Designing a nanobody against a LytTR family regulator

A tyrosine stands out on one strand of the target, just beyond a turn and a pair of small alanines. The target is a LytTR family transcriptional regulator from Myxococcota, possibly just one domain of it, and the binder is a 113-residue nanobody. All structures and effects here come from comparing computed models, not from measurement.

Target sequence: MVQGDAQIHPAIDRIAIRDGARTVLVLLSDIDWIEAADYYVQLHVGARSYLHREPLRDLEARLDPQRFVRIHRSAIVALDRVVELRPSAHGDHCVRLRDGTELRLSRARRDRLRGLLATQASGGATS

Starting nanobody: QVQLQESGGGLVQPGGSLRLSCAASGTTVSDNVMGWYRQAPGKERELVASIFISGLTVYAESVEGRFTISRDNVKNTLYLQMNSLKPEDTAMYYCRDFFYDSWGQGTQVTVSS

In silico complex, binder last:
């Protein structure tokens, strides 16, 4: 029988962001959505935003996939901010967030987002 | 169908300026993250500048303070203003739409005396 060290994954509830000379701690629960350009991401938090140097793929790996979902190669949304999924003029779908932000949804990610939203809509069940 | 067409490259002396344009069709430059990349012979393609949907801009350290990315939503065109050009800026410059992962054919910038 092989015993490894117990894996300790403290619940990560914030991201440390270098903002000039200071470090800002951004709560994951405050993030509405994330957009990326290469190795930079912009964290959208209400009317504020924070620039963070990290590839979106690496950041995505640190996020809870039941709370945050990638909607295309350059964007992740918080599921609890999503209020509408609708067809767009270009044959893709659009995701509309609570604050009115509209983002494109890639075809490859449509079914997973629909499934997660269905789970979120029933996630308050006490059964 | 996304089409990106770069223009504005050319031969310029060190210290000179050029303005690159990227005319877009099939995509809207203000709806997606857009960027400029460059590739010198024998090197990897590298990010030069990007503009987020929000309008926030980021730059490679080697060009910060000298290059400015911008967009004109009426003309549906992305720009790169390049000032204080150096020989090491010599490269093929490409426009990129991050949503569709689409690239233009590129425009050559050559900085030499």
């Amino acid at each position: 029988m092989v015993q490894g060290d117990a894996q300790i994954h403290p619940a990560i509830d914030r991201i440390a962001i270098r903002d000039g000379a200071r470090t800002v701690l951004v709560l994951l629960s405050d993030i509405d959505w994330i957009e990326a350009a290469d190795y930079y991401v912009q964290l959208h938090v209400g009317a504020r935003s924070y620039l963070h140097r990290e590839p979106l793929r690496d950041l995505e790996a640190r996020l809870d996939p039941q709370r945050f979902v990638r909607i295309h190669r350059s964007a992740i949304v918080a599921l609890d901010r999503v209020v509408e999924l609708r067809p767009s003029a270009h044959g893709d779908h659009c995701v509309r967030l609570r604050d009115g932000t509209e983002l494109r949804l890639s075809r490859a990610r449509r079914d997973r987002l629909r499934g997660l939203l269905a789970t979120q809509a029933s996630g308050g069940a006490t059964s | 169908q996304v089409q990106l067409q770069e223009s504005g490259g050319g031969l310029v002396q060190p210290g000179g300026s050029l303005r690159l344009s990227c005319a877009a069709s099939g995509t809207t430059v203000s709806d997606n993250v857009m960027g400029w990349y460059r590739q010198a012979p024998g090197k990897e393609r590298e990010l030069v500048a990007s503009i987020f949907i929000s309008g926030l801009t980021v730059y490679a350290e080697s060009v910060e303070g000298r290059f400015t990315i911008s967009r004109d939503n009426v003309k549906n065109t992305l720009y790169l203003q390049m000032n204080s050009l150096k020989p090491e800026d010599t490269a093929m410059y490409y426009c990129r739409d991050f949503f569709y992962d689409s690239w233009g054919q590129g425009t050559q910038v050559t900085v030499s005396s």

Numbering runs sequentially along each chain rather than following an antibody scheme. Every substitution is in the binder, and each trial is compared with the working design, the best so far.

Trial 1. What does D101E, a longer acid in CDR3, do? Prediction: The modelled interaction gets weaker. Both side chains lie against target R73 and form a salt bridge with it, so the contacts do not explain the loss.

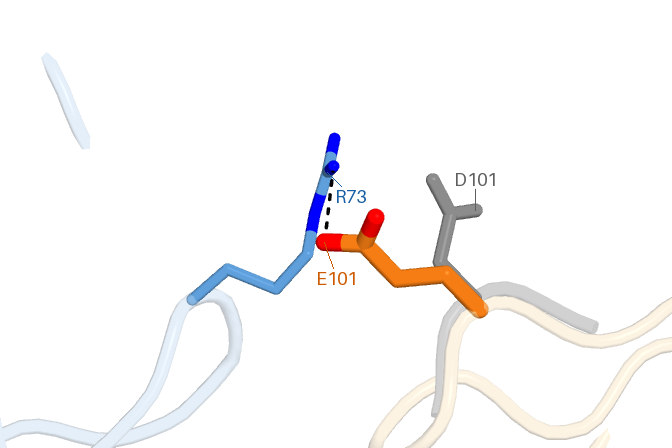
D101E beside target R73, with the old side chain gray, the new one orange and the target's residues blue. Each close-up shows one of several predicted models, with close polar atoms joined by dashes; the description keeps to bonds found in a majority of the models.

Trial 2. What happens when V33A shrinks a CDR1 side chain? Prediction: The modelled interface improves, and V33A is carried forward. Valine rests on target A37, whereas alanine only grazes E35, A36 and A37. Elsewhere, binder N32 gains a hydrogen bond to target R104, F98 meets target D38, and F99 gains a backbone hydrogen bond to target R73. Less bulk may let the loops settle closer.

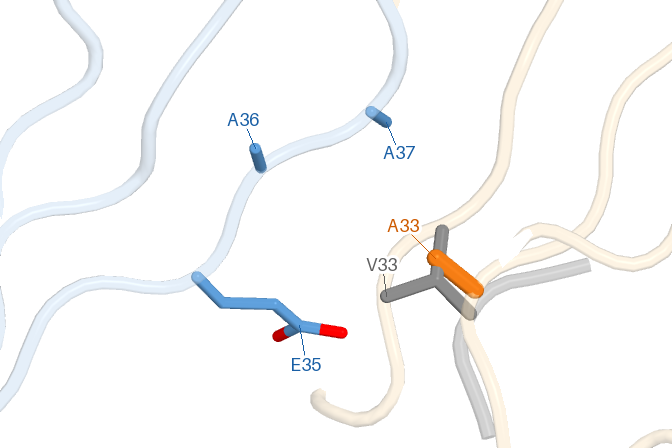
V33A with target E35, A36 and A37.

Trial 3. How does D31E in CDR1 fare? Prediction: Essentially no change, so D31 stays. Aspartate hardly reaches target R104, while glutamate forms a salt bridge with it. The cost of shedding water from both charges may offset their attraction.

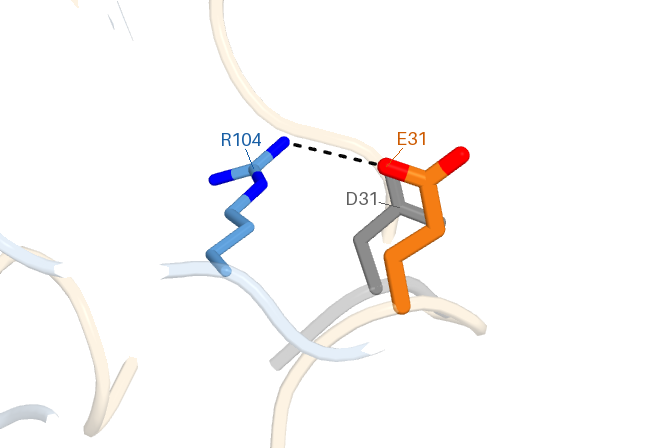
D31E with target R104.

Trial 4. What comes of S30R and N32D in CDR1, with I53R in CDR2? Prediction: A predicted gain, and all three join the working design. D32 turns a hydrogen bond with target R104 into a salt bridge. R53 keeps the backbone hydrogen bond to target E35, trading isoleucine's packing there for a hydrogen bond to the backbone of target E102. Position 30 has no lasting contact either way. The new polar links may help, but the credit cannot be divided.

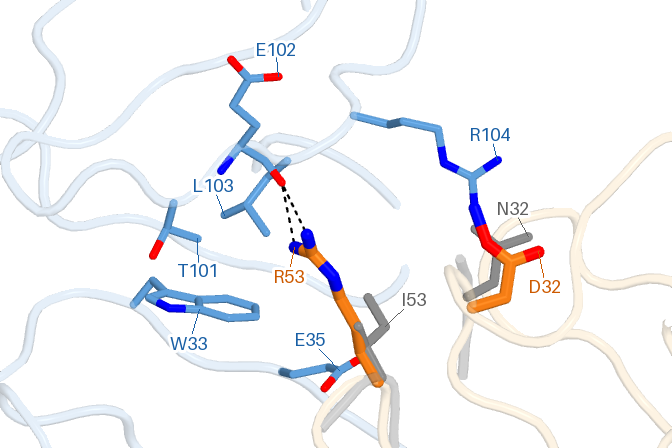
I53R and N32D with target W33, E35, T101, E102, L103 and R104.

Trial 5. And T27E in CDR1, paired with Y59H in CDR2? Prediction: The modelled interaction gets stronger, and both are kept. T27 brushes target R104, E27 brushes target H90, and neither residue at 59 holds a contact. Such faint contacts leave the gain unexplained.

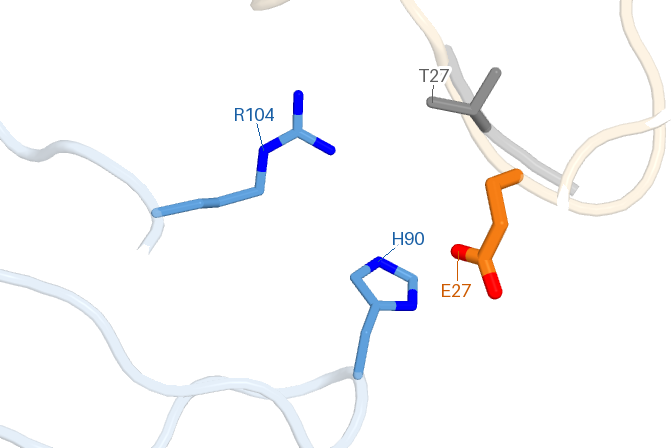
T27E with target H90 and R104.

Trial 6. What if D31L and D32N remove two CDR1 charges while V58I enlarges a CDR2 residue? Prediction: The modelled interface deteriorates. L31 gives up light contact with target E35 and R104, and N32 loses the R104 salt bridge. I58 sits on target Y40 and L51 as valine does, but the binder's framework L47 loses contact with Y40. Either lost charge or crowding could contribute.

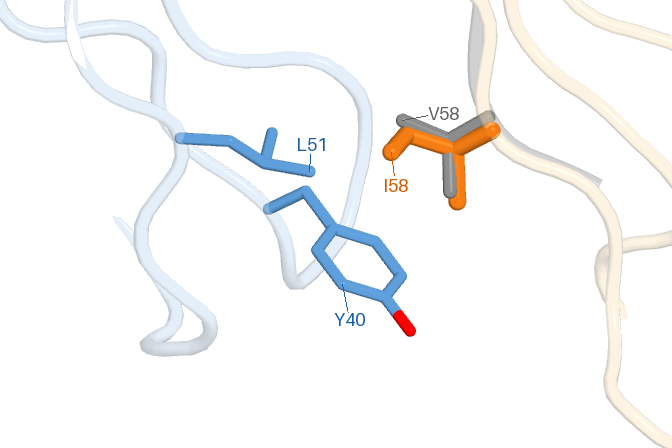
V58I with target Y40 and L51.

Trial 7. What does D32N do alone? Prediction: The modelled interaction holds level, and D32 remains. A hydrogen bond to target R104 replaces the salt bridge, so a neutral polar partner appears sufficient. This substitution by itself therefore does not account for trial 6.

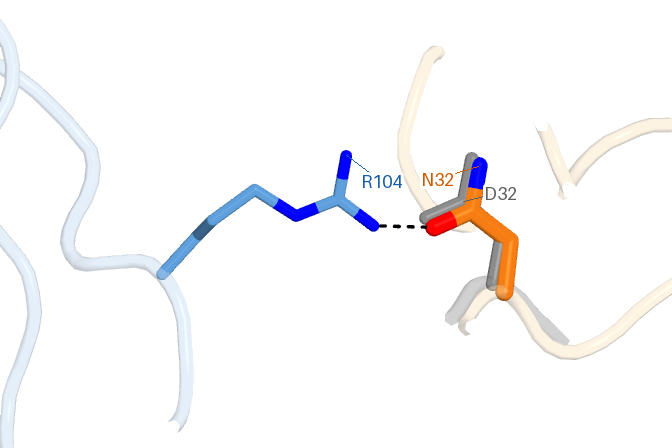
D32N with target R104.

Trial 8. How does the binder take F52S and R53K in CDR2, with F98Q in CDR3? Prediction: A large predicted loss, with no reliable placement of the binder. In the working design, F52 covers target E35, A36, A37, Y40, V41, Q42 and L51. Binder R53 bonds to target E35 and E102, and F98 lies on target A37 and D38. Removing two rings probably strips away much of the packing.

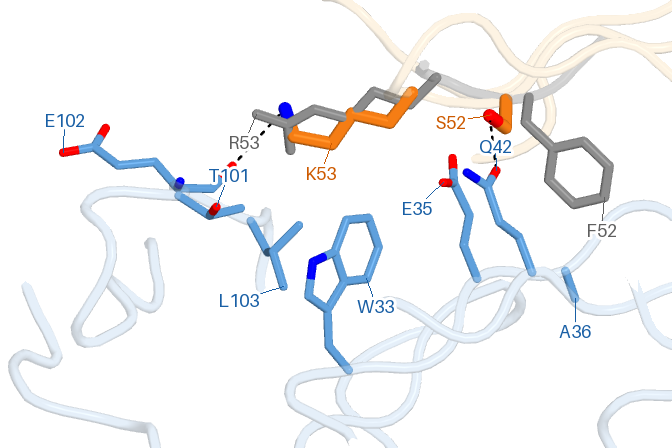
F52S and R53K with target W33, E35, A36, Q42, T101, E102 and L103.

Trial 9. What follows from A33N in CDR1, with F98W and D101Q in CDR3? Prediction: The modelled interaction gets much weaker. N33 adds hydrogen bonds to target E35 and the A36 backbone, W98 extends to target S74, and Q101 hydrogen-bonds to target R73. Yet the binder's framework Y37 loses its hydrogen bond and packing with target D38, and F99 loses its backbone bond to R73. The larger side chains may shift the binder out of place.

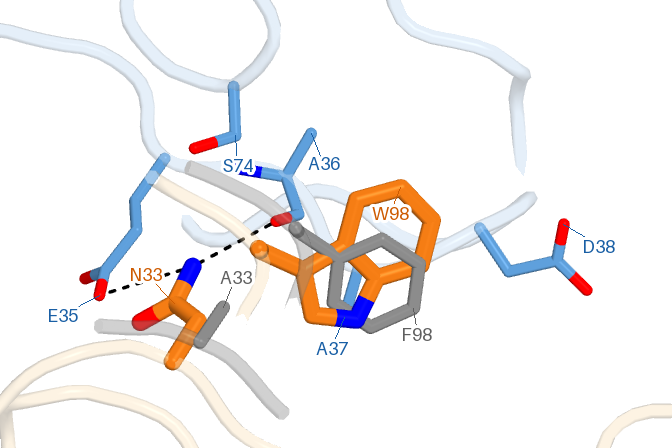
F98W and A33N with target E35, A36, A37, D38 and S74.

Trial 10. What is the effect of F52L, an aliphatic chain in place of a ring? Prediction: The modelled interface deteriorates sharply. Leucine retains target E35, A37 and Q42 but misses A36, Y40, V41 and L51. Binder A33 and L47 also lose packing, and new contacts from R53 to target W33 and L103 do not compensate. This patch seems to need a broad, flat side chain.

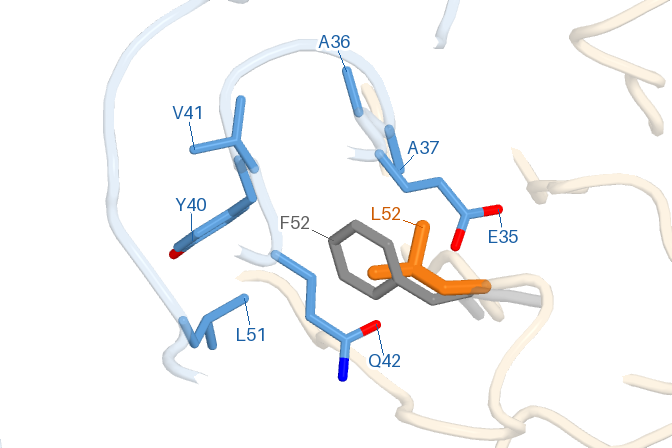
F52L with target E35, A36, A37, Y40, V41, Q42 and L51.

Trial 11. And F52S by itself? Prediction: The predicted loss is large, and the model cannot settle on a bound arrangement. Serine is presumably too small and polar to cover the patch between target E35 and L51. This substitution alone is enough to give a loss like that in trial 8.

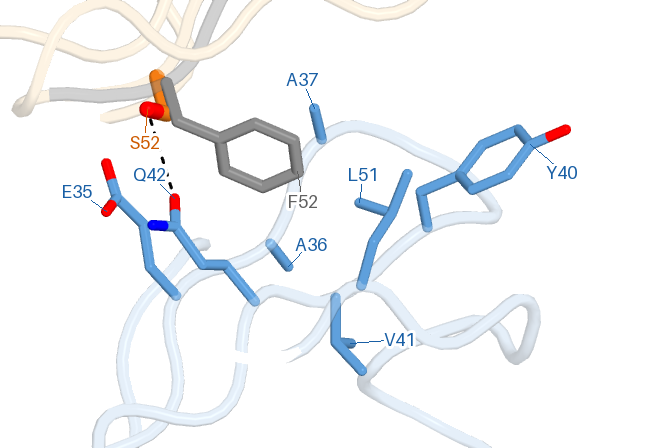
F52S with target E35, A36, A37, Y40, V41, Q42 and L51.

Trial 12. What happens when E27K reverses a CDR1 charge? Prediction: No appreciable change, so E27 stays. Glutamate only skims target H90, and lysine makes no persistent contact. Charge seems to matter little at this peripheral position.

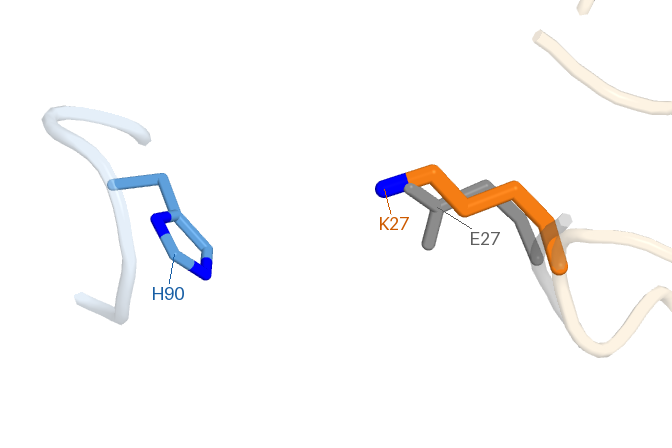
E27K with target H90.

Trial 13. What about T28N, L56I and F99L, one in each CDR? Prediction: The modelled interaction gets weaker. Position 28 grazes target R104 either way. L56 rests on target Q42 and L51, whereas I56 only brushes Q42. L99 still meets target H72 and R104 but lacks the backbone bond to R73, and binder L47 leaves target Y40. Looser packing is a plausible cause, though no substitution is tested alone.

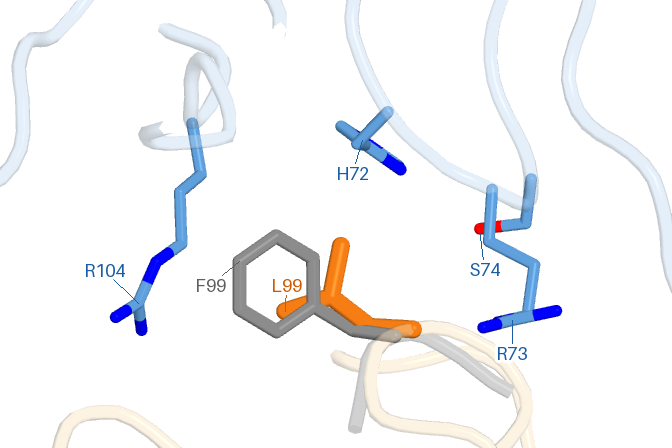
F99L with target H72, R73, S74 and R104.

Trial 14. What do two added hydroxyls, F52Y and F98Y, bring? Prediction: A predicted loss. Y98 keeps target A37 and D38. Y52 hydrogen-bonds to the backbone of target Y40 but stops packing against Y40, V41 and L51. Binder R53 gains target L103, while L47 loses target Y40 and L56 loses target L51. The hydroxyl at 52 may disturb this nonpolar cluster, although Y98 could share responsibility.

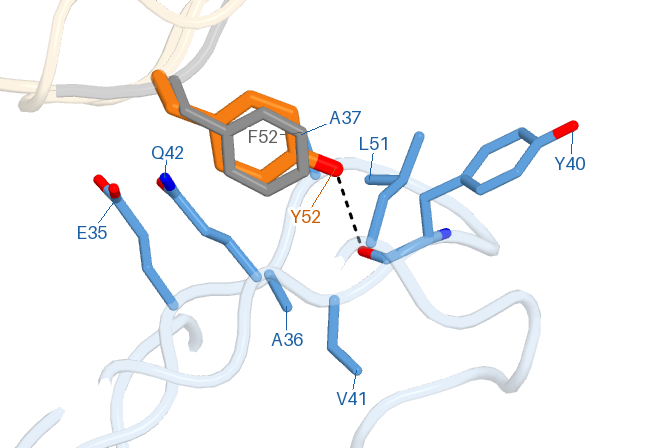
F52Y with target E35, A36, A37, Y40, V41, Q42 and L51.

Trial 15. How do F52N and D101T fare together? Prediction: The modelled interface deteriorates severely, leaving no dependable pose. The working design uses F52 to cover the patch around target Y40, and D101 to lie against target R73. A small polar residue at 52 is the likely cause, given trial 11, but T101 may contribute.

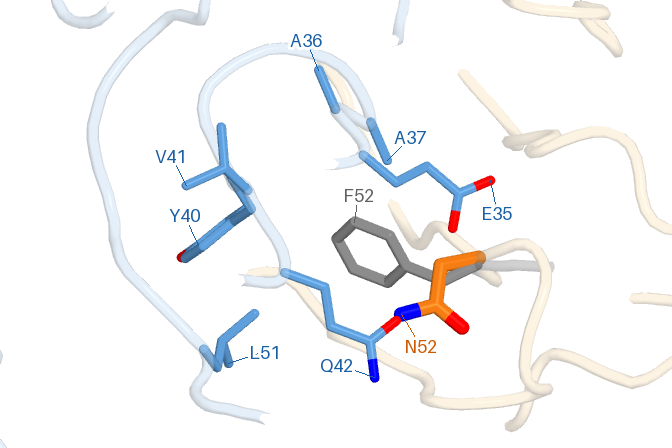
F52N laid onto the earlier design's pose, with target E35, A36, A37, Y40, V41, Q42 and L51.

Trial 16. What results from R96N, F98V and F99Y, all in CDR3? Prediction: The modelled interface is about as good as before, and none is adopted. N96 drops a faint contact with target D38. V98 gives up target A37 and D38 but makes a backbone hydrogen bond to target R73. Y99 loses its own such bond while staying on target H72 and R104, and binder A33 slips off target E35. The loop apparently can redistribute its contacts.

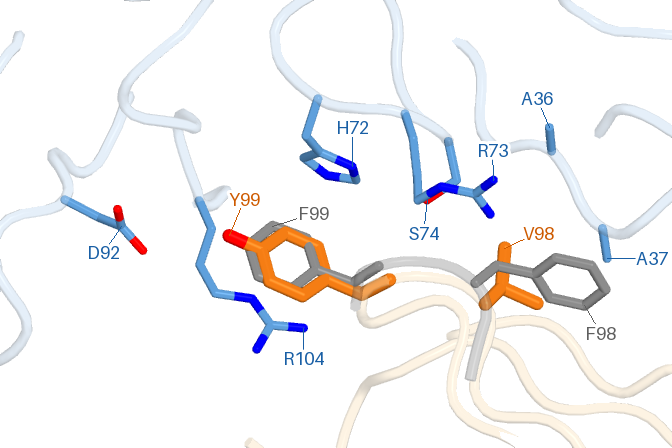
F99Y and F98V with target A36, A37, H72, R73, S74, D92 and R104.

The best design overall is the one from trial 5, carrying T27E, S30R, N32D, V33A, I53R and Y59H. Its interface is confidently modelled and shows a large predicted gain over the start.

Final nanobody: QVQLQESGGGLVQPGGSLRLSCAASGETVRDDAMGWYRQAPGKERELVASIFRSGLTVHAESVEGRFTISRDNVKNTLYLQMNSLKPEDTAMYYCRDFFYDSWGQGTQVTVSS

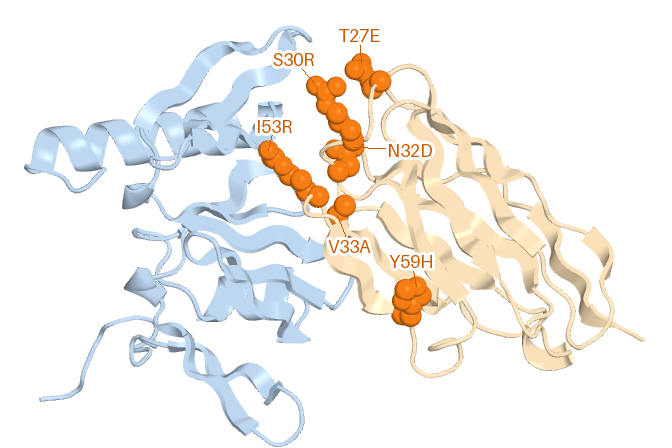
The final complex, with the target pale blue, the binder pale orange and side chains that differ from the start as orange spheres.

What does this target want from a binder? Above all, the predictions favor phenylalanine at binder position 52, spread over target E35 to A37, Y40 to Q42 and L51. Around it, nonpolar L47, L56 and V58 cover target Y40 and L51, while binder Y37 and S54 hydrogen-bond to target D38 and Q42, respectively. The models also favor a small residue at 33, and accommodate arginine at 53 bonding to target E35 and E102.

At target R104, the favored designs offer a polar partner from binder position 32, charged or neutral, and a hydrogen bond from Y100. They place a ring at 99 against target H72 and R104, and prefer aspartate to glutamate at 101 beside target R73. The predictions argue against replacing F52, and against adding bulk or hydrogen bonds at the expense of existing packing.